The target was a ketosteroid isomerase-like protein from Actinomycetes.

Target sequence: MLAFADKFFAVVSAGDIETLKTLYHDDVAVWHNYEEHEQNKEENLETLGSIPRRYDSFDYADARCVAIAGGFLRQHVIHASRNGKKAVIPAILRVYVDEGKVRRIEEYFDRGQLTAALT

Starting minibinder sequence: SKDEEAEKNPAVKAAKAKSLKKKAIVHKLFAAIDKAIKTTKKLRKKDGKNEDKYNAMINKLVPLDEALLKYLFKQPRKYLAVKAAVMAQ

Here is the predicted structure of the unmutated complex.
Amino acid sequence: MLAFADKFFAVVSAGDIETLKTLYHDDVAVWHNYEEHEQNKEENLETLGSIPRRYDSFDYADARCVAIAGGFLRQHVIHASRNGKKAVIPAILRVYVDEGKVRRIEEYFDRGQLTAALT
Amino acid sequence: SKDEEAEKNPAVKAAKAKSLKKKAIVHKLFAAIDKAIKTTKKLRKKDGKNEDKYNAMINKLVPLDEALLKYLFKQPRKYLAVKAAVMAQ
């Protein structure tokens, strides 16, 4: 489980959308604490694929991961930059994994803090 | 049997085709904005003397990218929630 978690976020960080497609179930759902809408597979791939366009750099740091029944919990710090400004934003995720693929992601971070740091 | 023929209904097929066409148009606009941001970042890297110009262009393009992502995201959620409530008996 923990090796899968490391691979998954390495793939996301690299912007490797083609490998990421293979790591998701077709009916994957992605939820964020700052919006009501849950993203389906296509919507989330568009969101993650947009990261290299929206930021000058985007990295995960200080990852702490715990395997749980049906997946894992991960804490990390998002380091993002744009136009000479930097954001350092703690995040926590619960990821549901079955049959070796991601079924659901629940991600919590302060979107207001991120937006304020980069404007 | 009626449920099996619902997907073969000409009106349902026409509505699905219209929705797919609208989604395809949104993805073309999305791709155009993404290309513009990517091109501007390449020019900024090559032409550092004009960095402020390119940063200003990116600052205008990023909100459009975010608006298109929000547009793409808003369509299915209310329908699924209503359908689930009806099916719960």

All complexes described here were modelled, and all binding outcomes were predicted from those models rather than measured.

When V62E was introduced into binder helix 3, the predicted complex was weaker. The mutation exchanged a small hydrophobic side chain for an acidic one, but neither version could be placed reliably on the target, so no contact explained the loss. The starting sequence remained the parent.

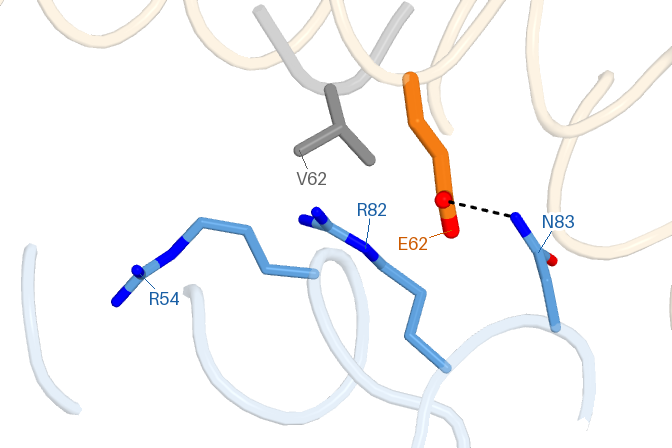
V62E is shown near target R54, R82 and N83, with the old side chain in gray, the new one in orange and target residues in blue. Here and below, any dashes link polar atoms that lie close in one sampled model; the text follows the consensus of the predictions, so the two can differ.

The predicted grip of the L69E variant, also altered in helix 3, neither tightened nor loosened appreciably. Its position on the target was as uncertain as the parent's, so the tie said little about what this site preferred. The mutation was dropped.

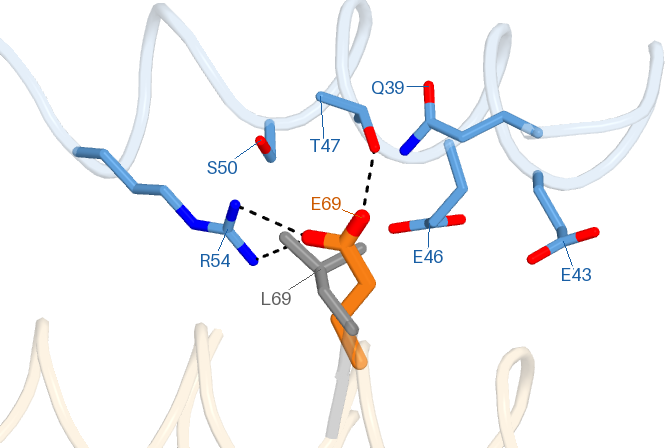
L69E is shown with nearby target residues, including E46, T47 and S50.

If D34L and L72V were made together, the modelling suggested, binding would probably improve. The binder now had a well-defined placement, with L34 in helix 2 resting against target R53 and V72 in helix 3 making no consistent contact. Leucine can cover the hydrocarbon stretch of an arginine side chain, which may have helped, but neither mutation was tested alone. This design became the parent sequence.

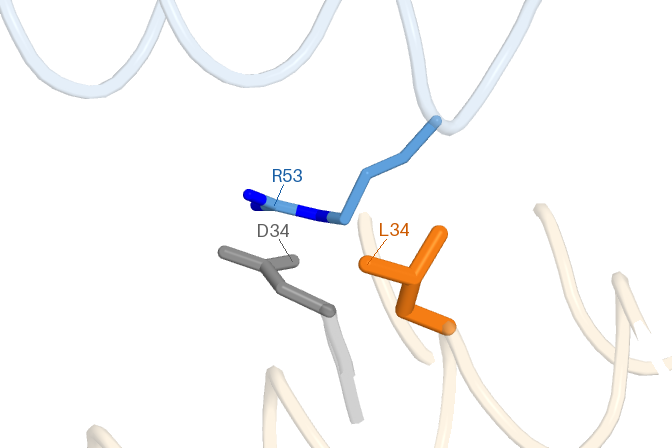
D34L is shown beside target R53.

When I37Y and N59M were introduced, the predicted complex was far weaker. In the parent, I37 in helix 2 had grazed target R53, and N59 in helix 3 had hydrogen-bonded to target R82 and N83. The variant had no reliable placement. Methionine lacks asparagine's amide and tyrosine needs more room than isoleucine, so either could have been responsible.

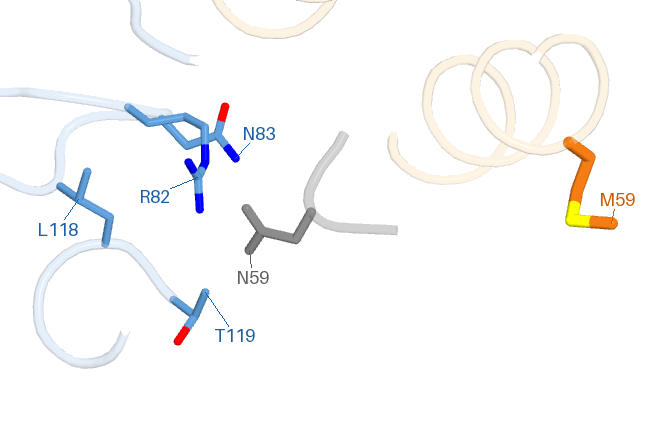
N59M is overlaid on the parent's pose near target R82 and N83.

The modelled grip of the L69K variant loosened sharply. Binder L69 had lain against target E46 and T47, and with lysine the binding arrangement became uncertain. A positive charge near a glutamate might look attractive, but the leucine's nonpolar surface apparently mattered more once the binder had a defined site.

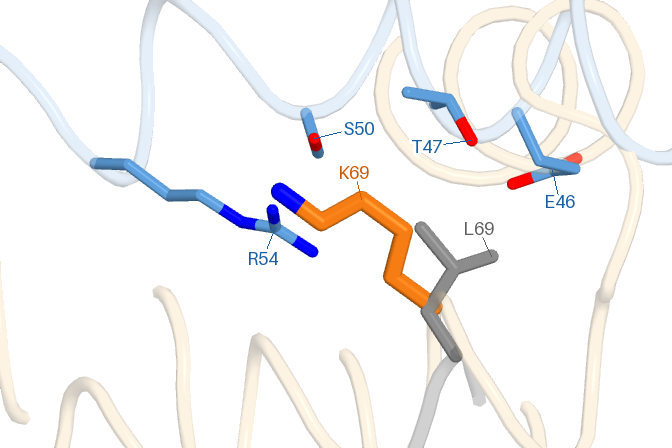
L69K is superimposed on the parent's pose beside target E46, T47, S50 and R54.

If N59D were made, binding would probably be severely compromised. The binder's asparagine had hydrogen-bonded to target R82 and N83, whereas the aspartate version found no dependable position. Aspartate is almost the same size, which pointed to the added charge or the missing hydrogen-bond donor as the likely cause.

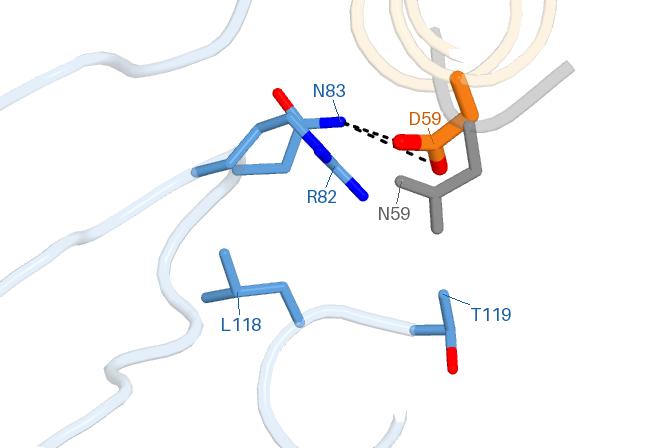
N59D is shown with target R82, N83, L118 and T119.

When K23G and F73W were introduced, the computed complex was much weaker. K23 in binder helix 2 had only brushed target E42, while F73 in helix 3 had sat against target E42, E43 and E46. No clear binding mode survived. Glycine may have destabilized its helix, or tryptophan may have been too large, and this design could not separate the two.

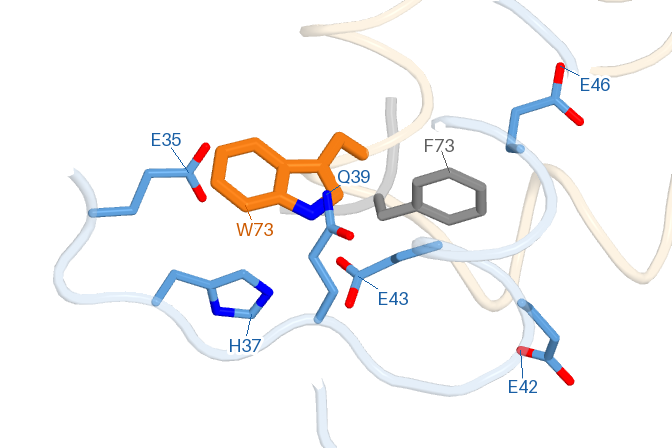
F73W is shown among target residues including E42, E43 and E46.

The predicted grip of the S19Y variant tightened. Serine at this helix 2 position had made no lasting contact, but tyrosine lay against target E42 and hydrogen-bonded to it, probably because the ring carried its hydroxyl farther out. Elsewhere, binder D65 gained packing against target R53, while binder V62 lost its contact with target R54 and binder K74 its salt bridge to target E43. S19Y joined D34L and L72V in the parent sequence.

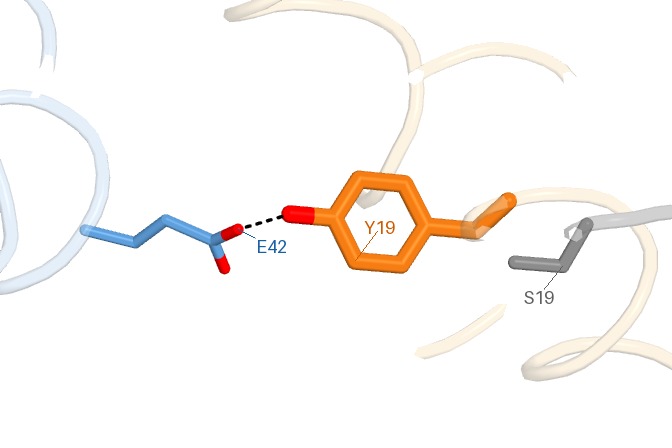
S19Y is shown next to target E42.

If D65W were made in this new parent, binding would probably suffer greatly. D65 in helix 3 had leaned on target R53 and formed salt bridges with both R53 and R54. Tryptophan replaced that complementary charge with a bulky neutral ring, a plausible reason why the binder could no longer be positioned with confidence.

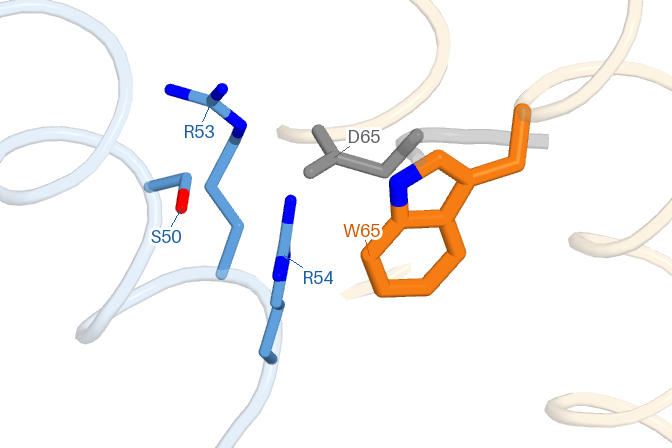
D65W is overlaid on the parent's pose near target S50, R53 and R54.

When N59H was introduced, the predicted complex was far weaker. The parent's hydrogen bonds to target R82 and N83 gave way to an unresolved interface. Histidine can both donate and accept hydrogen bonds, so the result suggested that the size and geometry of asparagine mattered as well.

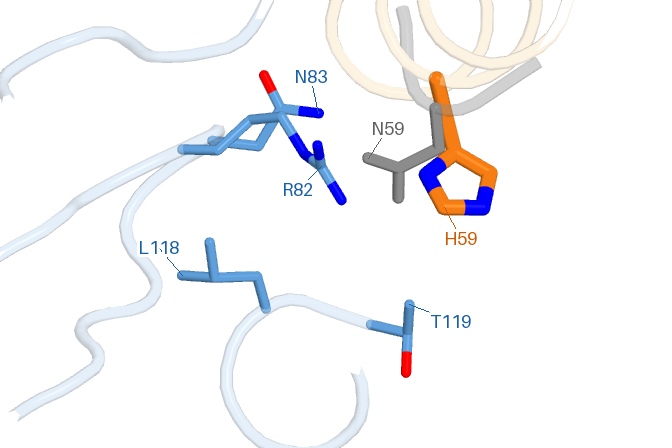
N59H is shown with target R82, N83, L118 and T119.

The computed grip of the F30A variant loosened greatly. F30 in binder helix 2 had pressed against target R53, and the alanine version had no settled placement. An aromatic ring offers arginine a broad surface and a favorable interaction with its positive charge, which a methyl group presumably could not replace.

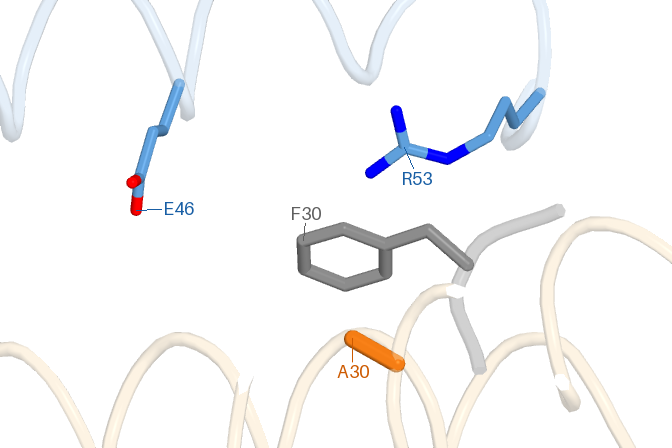
F30A is shown near target E46 and R53.

If N59D were made again, now alongside Y19, binding would probably be compromised. This time the binder stayed in place, and D59 kept a hydrogen bond to target N83 but lost the one to R82, despite their opposite charges. Y19 may have cushioned the loss by anchoring another part of the interface. The parent kept its asparagine.

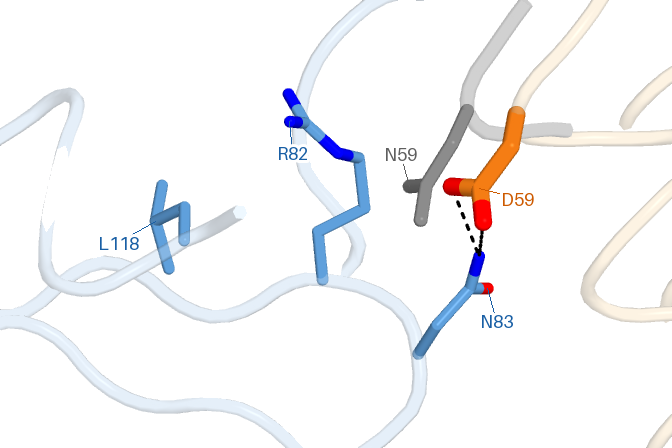
N59D is shown beside target R82, N83 and L118.

When F30V and N55I were introduced, the modelled complex was much weaker. Binder F30 had covered target R53, and N55 in helix 3 had nestled against target N83, making a backbone hydrogen bond with it. The variant's placement was unreliable. Given F30A, losing the ring may have been enough, so the effect of N55I remained unknown.

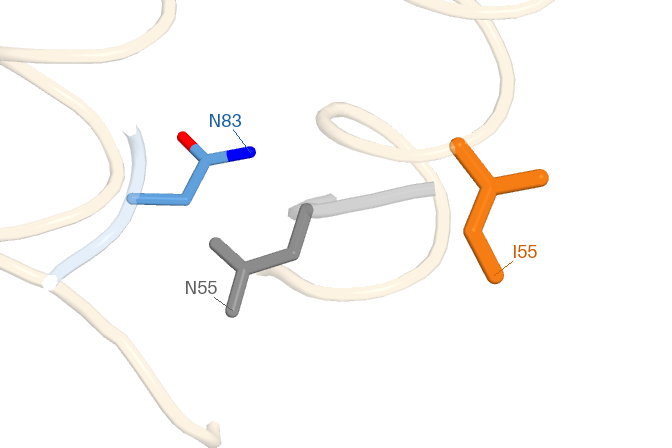
N55I is superimposed on the parent's pose next to target N83.

The predicted grip of the variant carrying I58Y and D65E loosened sharply. In helix 3, I58 had contacted target N83 and D65 had paired with target R53 and R54, but the new design adopted no clear orientation. Glutamate preserved the charge, so its extra length, the bulk of tyrosine, or both may have spoiled the fit.

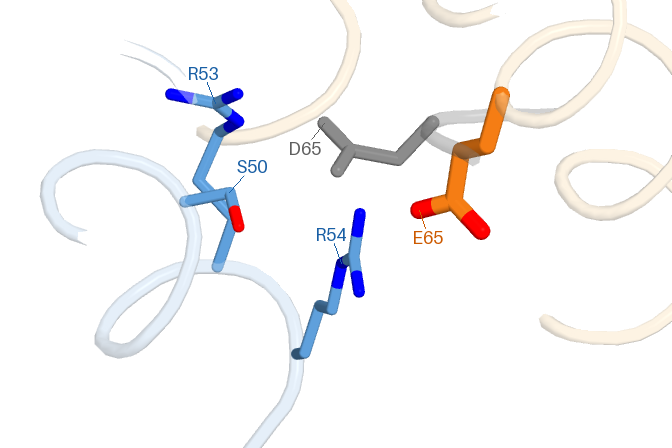
D65E is overlaid on the parent's pose with target S50, R53 and R54.

If I37N and N59L were made, binding would probably be badly compromised. Binder I37 had lightly touched target R53, and binder N59 had hydrogen-bonded to target R82 and N83. The variant yielded no trustworthy arrangement. Leucine's side chain cannot make those bonds, in keeping with the other losses at position 59, although I37N may also have contributed.

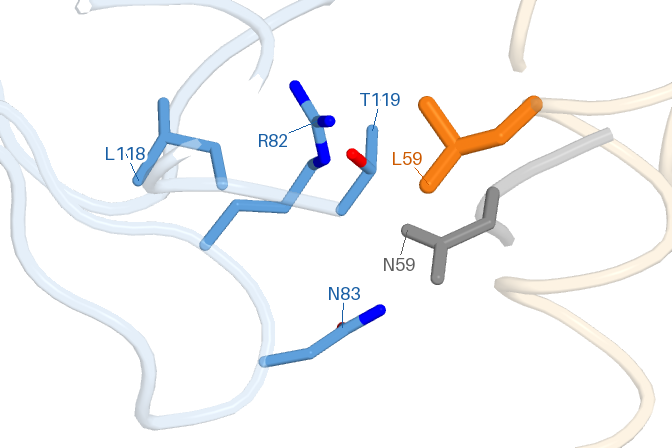
N59L is laid over the parent's pose near target R82 and N83.

When E66K and L69D were introduced into helix 3, the predicted complex was far weaker. Binder E66 had rested against target R54 and formed a salt bridge with target R111, while binder L69 had contacted target E46 and T47. The variant could not be placed reliably. Each mutation would have brought like charges together, so repulsion at either site was a reasonable explanation.

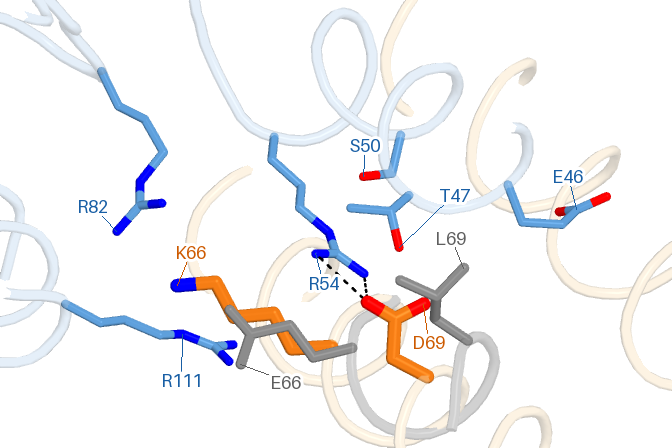
E66K and L69D are shown with target residues including E46, T47, R54 and R111.

The predicted grip of the P76L variant tightened greatly. Proline at this helix 3 position had made no consistent contact, whereas leucine settled against target E42 and E43. It probably covered the nonpolar stems of those glutamates, and removing proline may also have steadied the helix. Binder H27 gained contact with target E46, binder E66 a salt bridge to target R54, and binder R77 a hydrogen bond to the backbone of target E38. Binder L69 lost its contact with target T47. The mutation was kept.

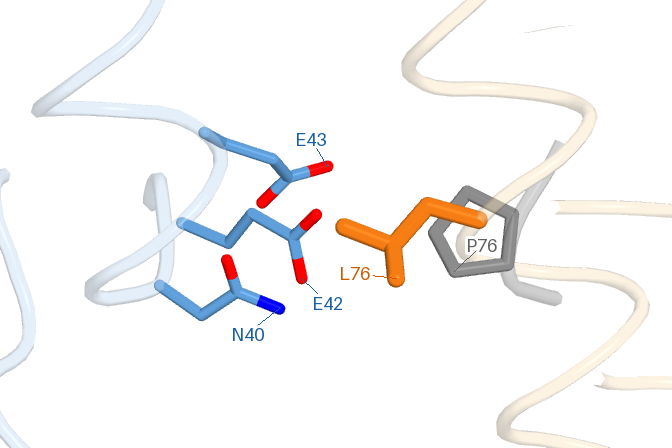
P76L is shown near target N40, E42 and E43.

The best design overall combined S19Y, D34L, L72V and P76L. It had a confidently modelled interface and was predicted to bind far better than the starting minibinder.

Final sequence: SKDEEAEKNPAVKAAKAKYLKKKAIVHKLFAAILKAIKTTKKLRKKDGKNEDKYNAMINKLVPLDEALLKYVFKQLRKYLAVKAAVMAQ

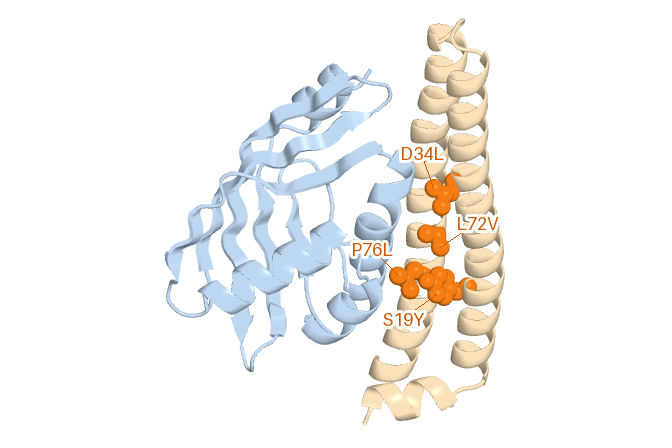
The whole final complex is shown with the target in pale blue, the binder in pale orange and the side chains that differ from the start as orange spheres.

For this target, the predictions favored a binder that met three patches with helices 2 and 3. The acidic patch of target E42, E43 and E46 suited aromatic or leucine side chains, namely binder Y19, L69, F73 and L76, supported by polar contacts from K23, H27 and R77. Extending into this patch with Y19 and L76 gave the only gains traceable to single mutations.

The basic patch of target R53, R54 and R111 suited both nonpolar cover and negative charge. Binder F30, L34 and I37 lay against target R53, while binder D65 and E66 supplied salt bridges. At the third patch, target R82 and N83, asparagine at binder position 59 was preferred to every replacement tried, with binder R44, N55 and V62 adding contacts.

The predictions argued against trimming the ring at binder position 30, replacing the amide at 59, putting a bulky neutral group at 65, or charging position 69 in an established interface. They favored keeping those contacts and adding larger, helix-compatible side chains where the binder had not yet reached the target.